# Editing a minibinder against a PilZ domain-containing protein

The target was a PilZ domain-containing protein.

Target sequence: MGPCQYGTLKTISRGGMRFNDSFVSRELKFSLGIEKPSGRLYVSFPVSNSMVDYEEYYEIDQASFDLFHRDLDAAEAFVTECRRRERDDLLIVQPGTNRGTAI

Starting binder sequence: DDAFRELVRYFLENDFGRHFRIKEYFFRKFIGGEASDEEIEKLIEFLAEYFDVSKDEARENLRSWISLFRRLSDEERREFYEFLRYLREKAYNQ

All structures and changes in binding described here were predicted, not measured.

1. Given E39F+W65Y, the binder was predicted to bind worse than the starting design, which remained the reference (the best design so far). Binder F39 lay against target M51, which the glutamate had only grazed, but Y65 lost most of the tryptophan's contact with target L9. The smaller ring may have covered that leucine too poorly, although the edits were not separated.

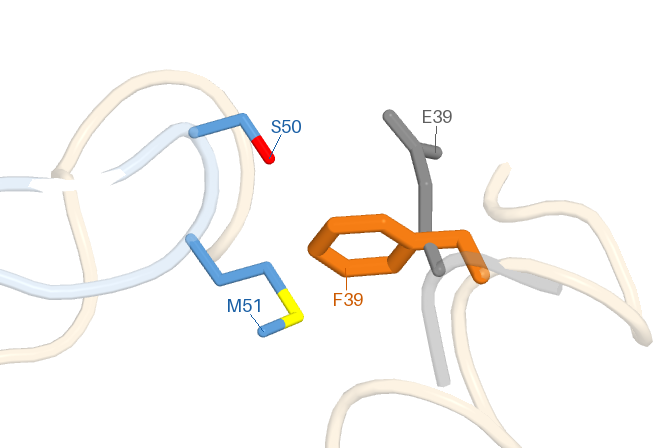
E39F is shown near target S50 and M51, with the old side chain gray, the new one orange and target residues blue. Each close-up shows one of several predicted models, with close polar atoms joined by dashes; the text goes by what most predictions agree on, which may be fewer bonds.

2. When it came to K42L, predicted binding stayed about where it was, and the edit was not kept. Lysine and leucine both packed from the binder's third helix against target M51, suggesting that a hydrocarbon chain served here with or without a charge.

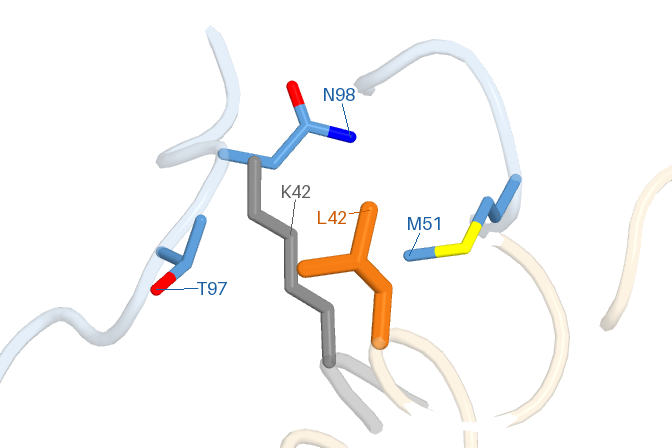
K42L is shown with target M51, T97 and N98.

3. The R18M+F20W variant lost a great deal of predicted affinity and was discarded. In the reference, binder R18 formed a salt bridge with target D21, and binder F20 rested on target V52. Removing the charge or enlarging the ring could have disrupted this loop, but the variant could not be placed reliably on the target.

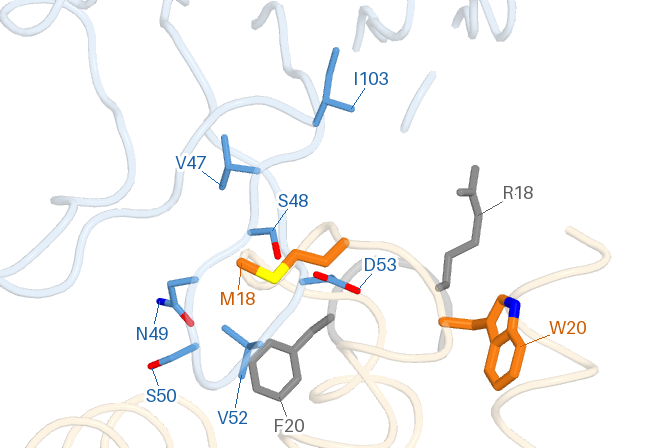
R18M+F20W is shown with target residues including S48, V52 and D53.

4. Swapping in K23F+Y50V left a far weaker predicted binder, with no dependable bound structure, so the reference stood. Binder K23 had hydrogen-bonded to target S48 and the N49 backbone, paired its backbone with target M51, and formed a salt bridge with target D53. Phenylalanine cannot supply those polar side-chain contacts. Binder Y50 had packed against target F19, so losing its ring may also have mattered.

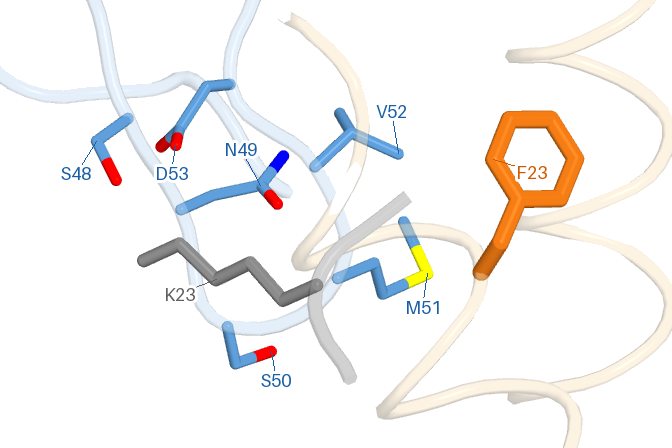
K23F is shown beside target S48 through D53.

5. Applied to the reference, E39W disfavored modelled binding and was dropped. Tryptophan made fuller contact with target M51, while binder N14 lost its hydrogen bond to the target I12 backbone. Together with step 1, this suggested that an aromatic ring at position 39 was a poor trade for glutamate, despite the added packing.

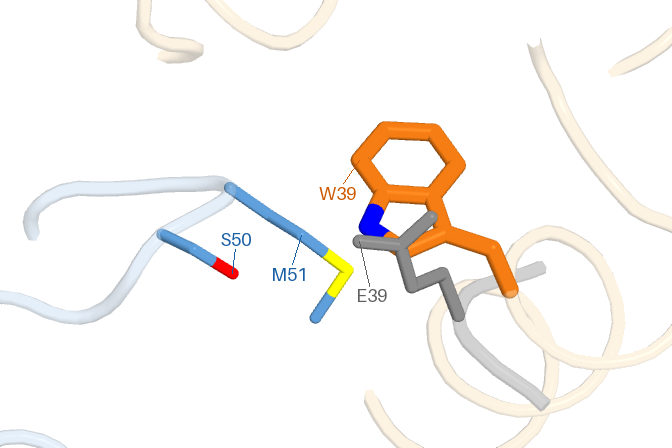
E39W is shown with target S50 and M51.

6. Given L47G+A91S, the binder was expected to bind much as before, and neither edit was retained. Binder L47 had only brushed target I12, as binder A91 had target R26. Neither replacement held a steady contact, so these marginal interactions probably contributed little.

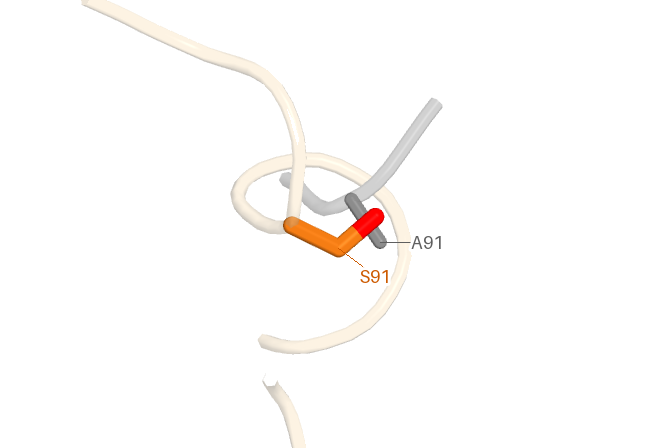
A91S is shown with no target residue close enough to draw.

7. With H19Q+N61L, computed binding hardly moved, leaving the reference unchanged. Binder residue 19 traded packing on target D21 for backbone pairing with E55 and a hydrogen bond to Y57. Binder residue 61 left target I12 and only skimmed L9, while binder N14 lost hydrogen bonds to the target backbone. Gains and losses may have cancelled.

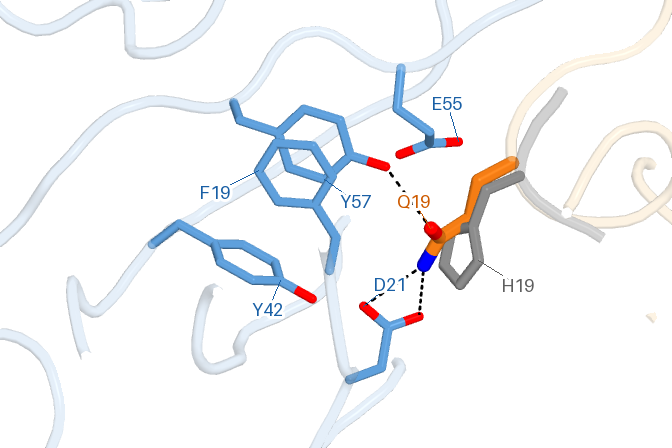
H19Q is shown with target F19, D21, Y42, E55 and Y57.

8. The F46I variant gained predicted affinity and became the reference. Phenylalanine in the binder's third helix had leaned on target Y54, whereas isoleucine met target M51, V52 and N98. Binder F30 also reached target M51, and binder K42 hydrogen-bonded to target S50. The smaller, branched side chain apparently fitted this largely hydrophobic patch better than a flat ring.

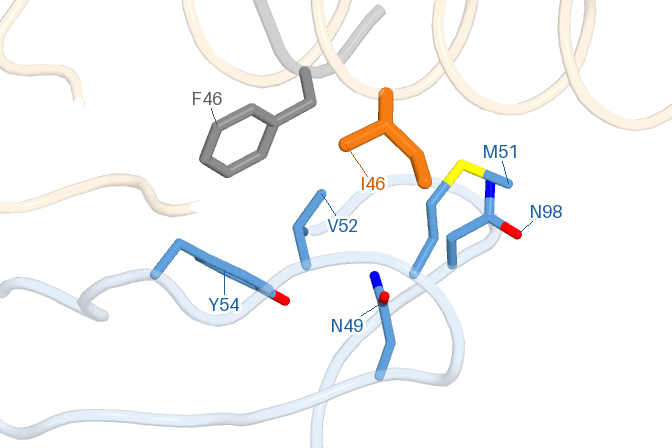
F46I is shown with target N49, M51, V52, Y54 and N98.

9. Swapping in F20Y+Y92M weakened predicted binding, and the pair was set aside. Binder Y20 kept the contact with target V52 and added Y54, but M92 lost the tyrosine's packing against target P46. Aromatic rings often sit well on proline, so that loss may have outweighed the gain, though a cost from the new hydroxyl at position 20 could not be excluded.

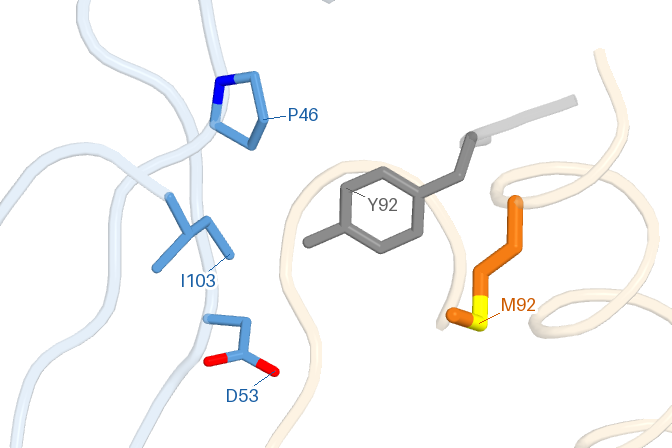
Y92M is shown with target P46, D53 and I103.

10. Applied to the reference, Y10Q+L43K strongly disfavored predicted binding and was rejected. Binder Y10 had packed against target L9, and binder L43 against target M51. No trustworthy pose emerged for the variant. Both edits put polar groups where hydrophobic contacts had been, and either could have caused the decline.

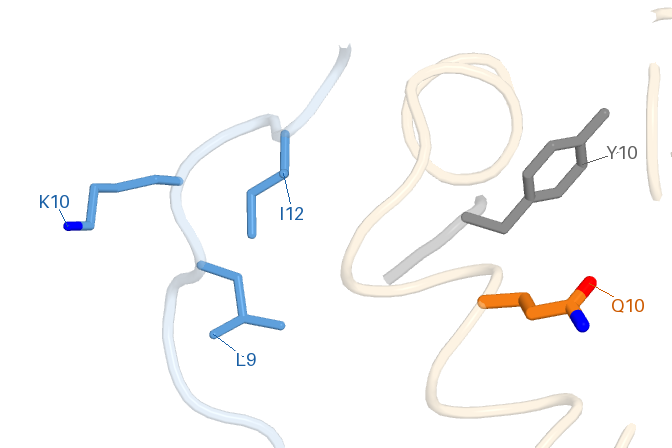
Y10Q is shown with target L9, K10 and I12.

11. Given R71E+A91R, the binder was predicted to bind better, and it became the reference. Binder position 71 gave up only a faint contact with target Y6. In the fifth helix, where alanine had made no lasting contact, R91 formed salt bridges with target D21 and E55 and a hydrogen bond to S31. A long, positive side chain reaching two acids was a plausible explanation, although neither edit was tested alone.

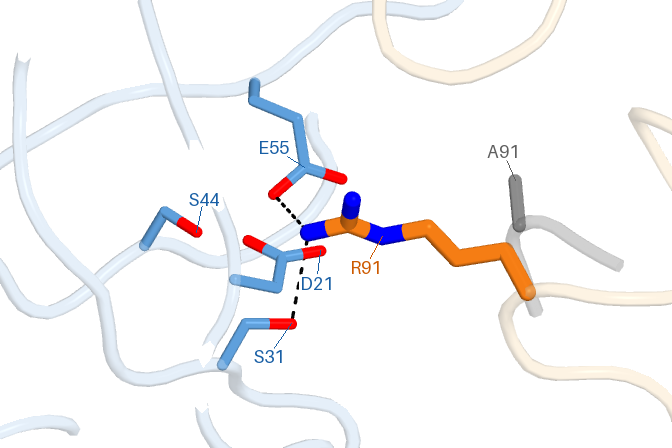
A91R is shown with target D21, S31, S44 and E55.

12. When it came to I66V, modelled binding got worse, so isoleucine stayed. Neither residue, in the binder's fourth helix, touched the target consistently, so direct contacts did not explain the result. Removing a methyl group may have altered the binder's internal packing.

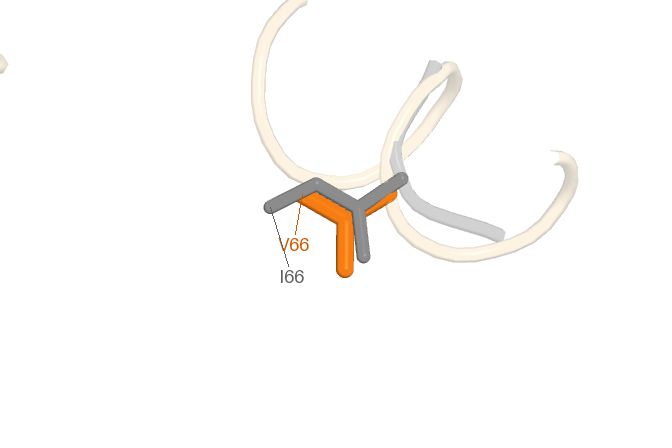
I66V is shown with no target residue within drawing range.

13. The E57W variant suffered a large loss of predicted affinity and was discarded. Glutamate in the binder's fourth helix had formed a salt bridge with target R14, whereas tryptophan lay against target K10 and I12. This single edit suggested that bulky packing could not replace charge pairing beside this basic loop.

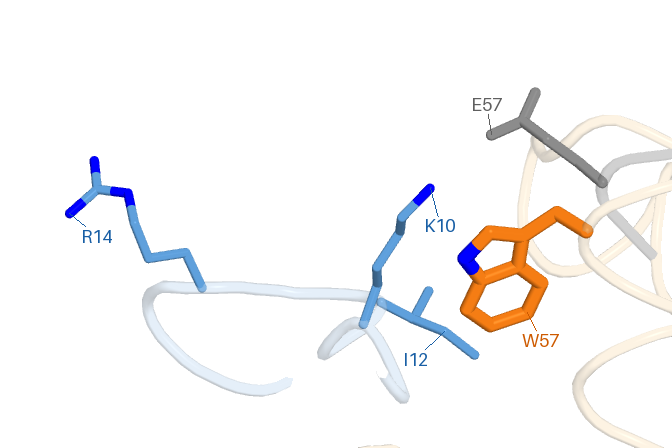
E57W is shown with target K10, I12 and R14.

14. Swapping in R21S+E45K+N61Q left a weaker predicted binder, which was not kept. Binder S21 preserved backbone pairing with target D53 but lost the salt bridge, and K45 touched target T97 without the former hydrogen bond. Binder Q61 gained hydrogen bonds to the backbone of target K10, T11 and I12, while binder N14 lost contacts along that stretch. The new bonds may thus have displaced existing ones, though no single edit could be blamed.

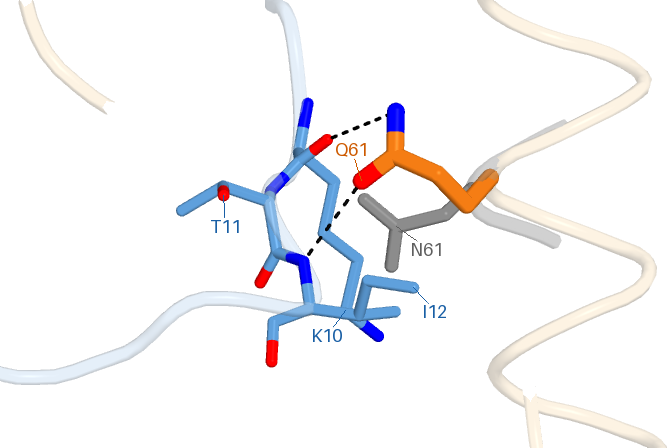
N61Q is shown with target K10, T11 and I12.

15. Applied to the reference, E6D+F51L disfavored computed binding and was dropped. Either acid at binder position 6 only grazed target G7 through L9. Binder L51 gained a hydrogen bond from its backbone to target R14 but lost the ring's packing on target I12, with which binder N14 also lost contact. Poorer coverage of that isoleucine was a possible cause.

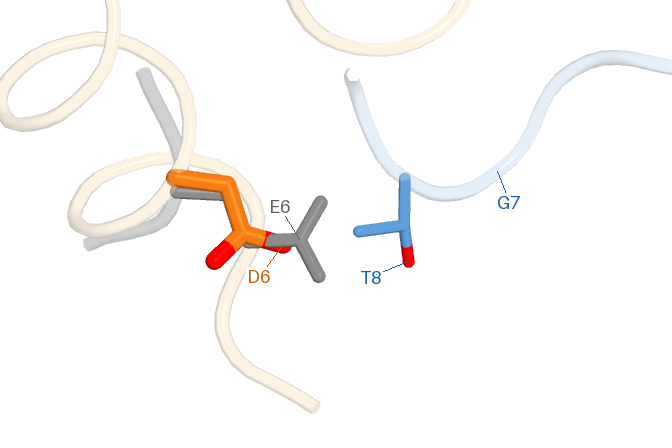
E6D is shown with target G7 and T8.

16. Given D15G+H19Q+E79K, the binder was expected to bind better, and all three edits were kept. Binder G15 largely withdrew from target M17, and position 79 had no steady contact before or after. Binder Q19 retained backbone pairing with target E55 and exchanged a hydrogen bond to target D21 for one to the target F19 backbone. Binder N14 gained a hydrogen bond to target T11. Glycine may have let the loop settle differently, but the contributions were not isolated, and H19Q had brought no net gain alongside N61L in step 7.

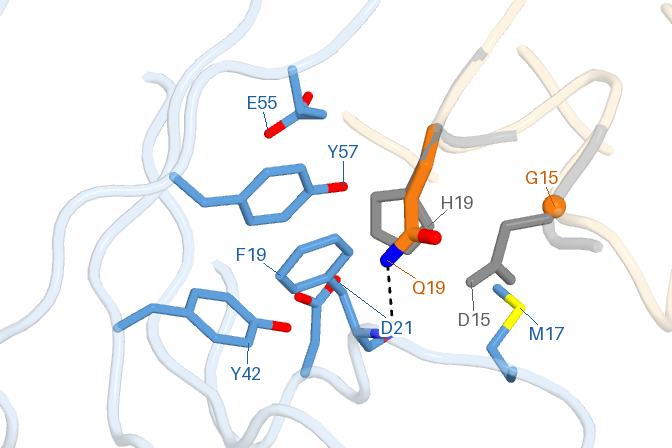
D15G+H19Q is shown with target residues including M17, F19, D21 and E55.

The best design overall carried D15G+H19Q+F46I+R71E+E79K+A91R. It was predicted to bind far better than the starting design, with a confidently modelled interface.

Final binder sequence: DDAFRELVRYFLENGFGRQFRIKEYFFRKFIGGEASDEEIEKLIEILAEYFDVSKDEARENLRSWISLFRELSDEERRKFYEFLRYLREKRYNQ

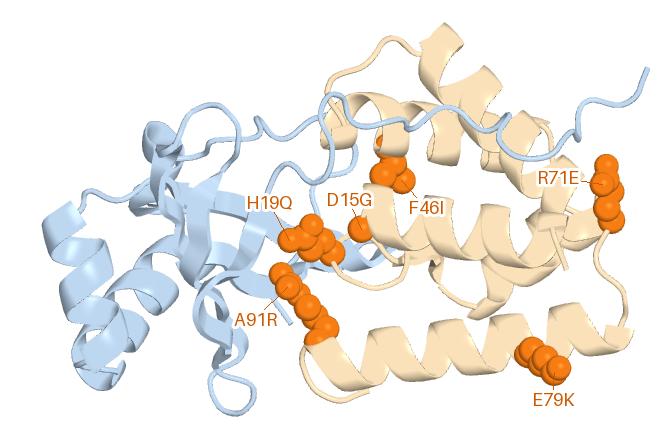
The final complex is shown with the target pale blue, the binder pale orange and the side chains that differ from the start as orange spheres.

The predictions favored hydrophobic cover over two target patches. Around target M51 and V52, the binder did better with branched I46 than with phenylalanine, supported by F20, F26, F30 and L43. Along target L9 through I12, the best design kept the aromatic binder residues Y10, F51 and W65.

Around these patches, the predictions favored matched polar groups. Binder R21 and K23 paired backbones with the target and offered positive charges to its D53, while binder R91 reached target D21 and E55. The amides of binder N14 and Q19 bonded to the target backbone. Glutamate was much preferred to tryptophan at binder position 57, although its salt bridge was not evident in the final model. The predictions argued against aromatic rings at binder position 39 and, less certainly because the edits came in groups, against stripping those positive charges, making positions 10 and 43 more polar, or shrinking the aromatic residues at 51, 65 and 92.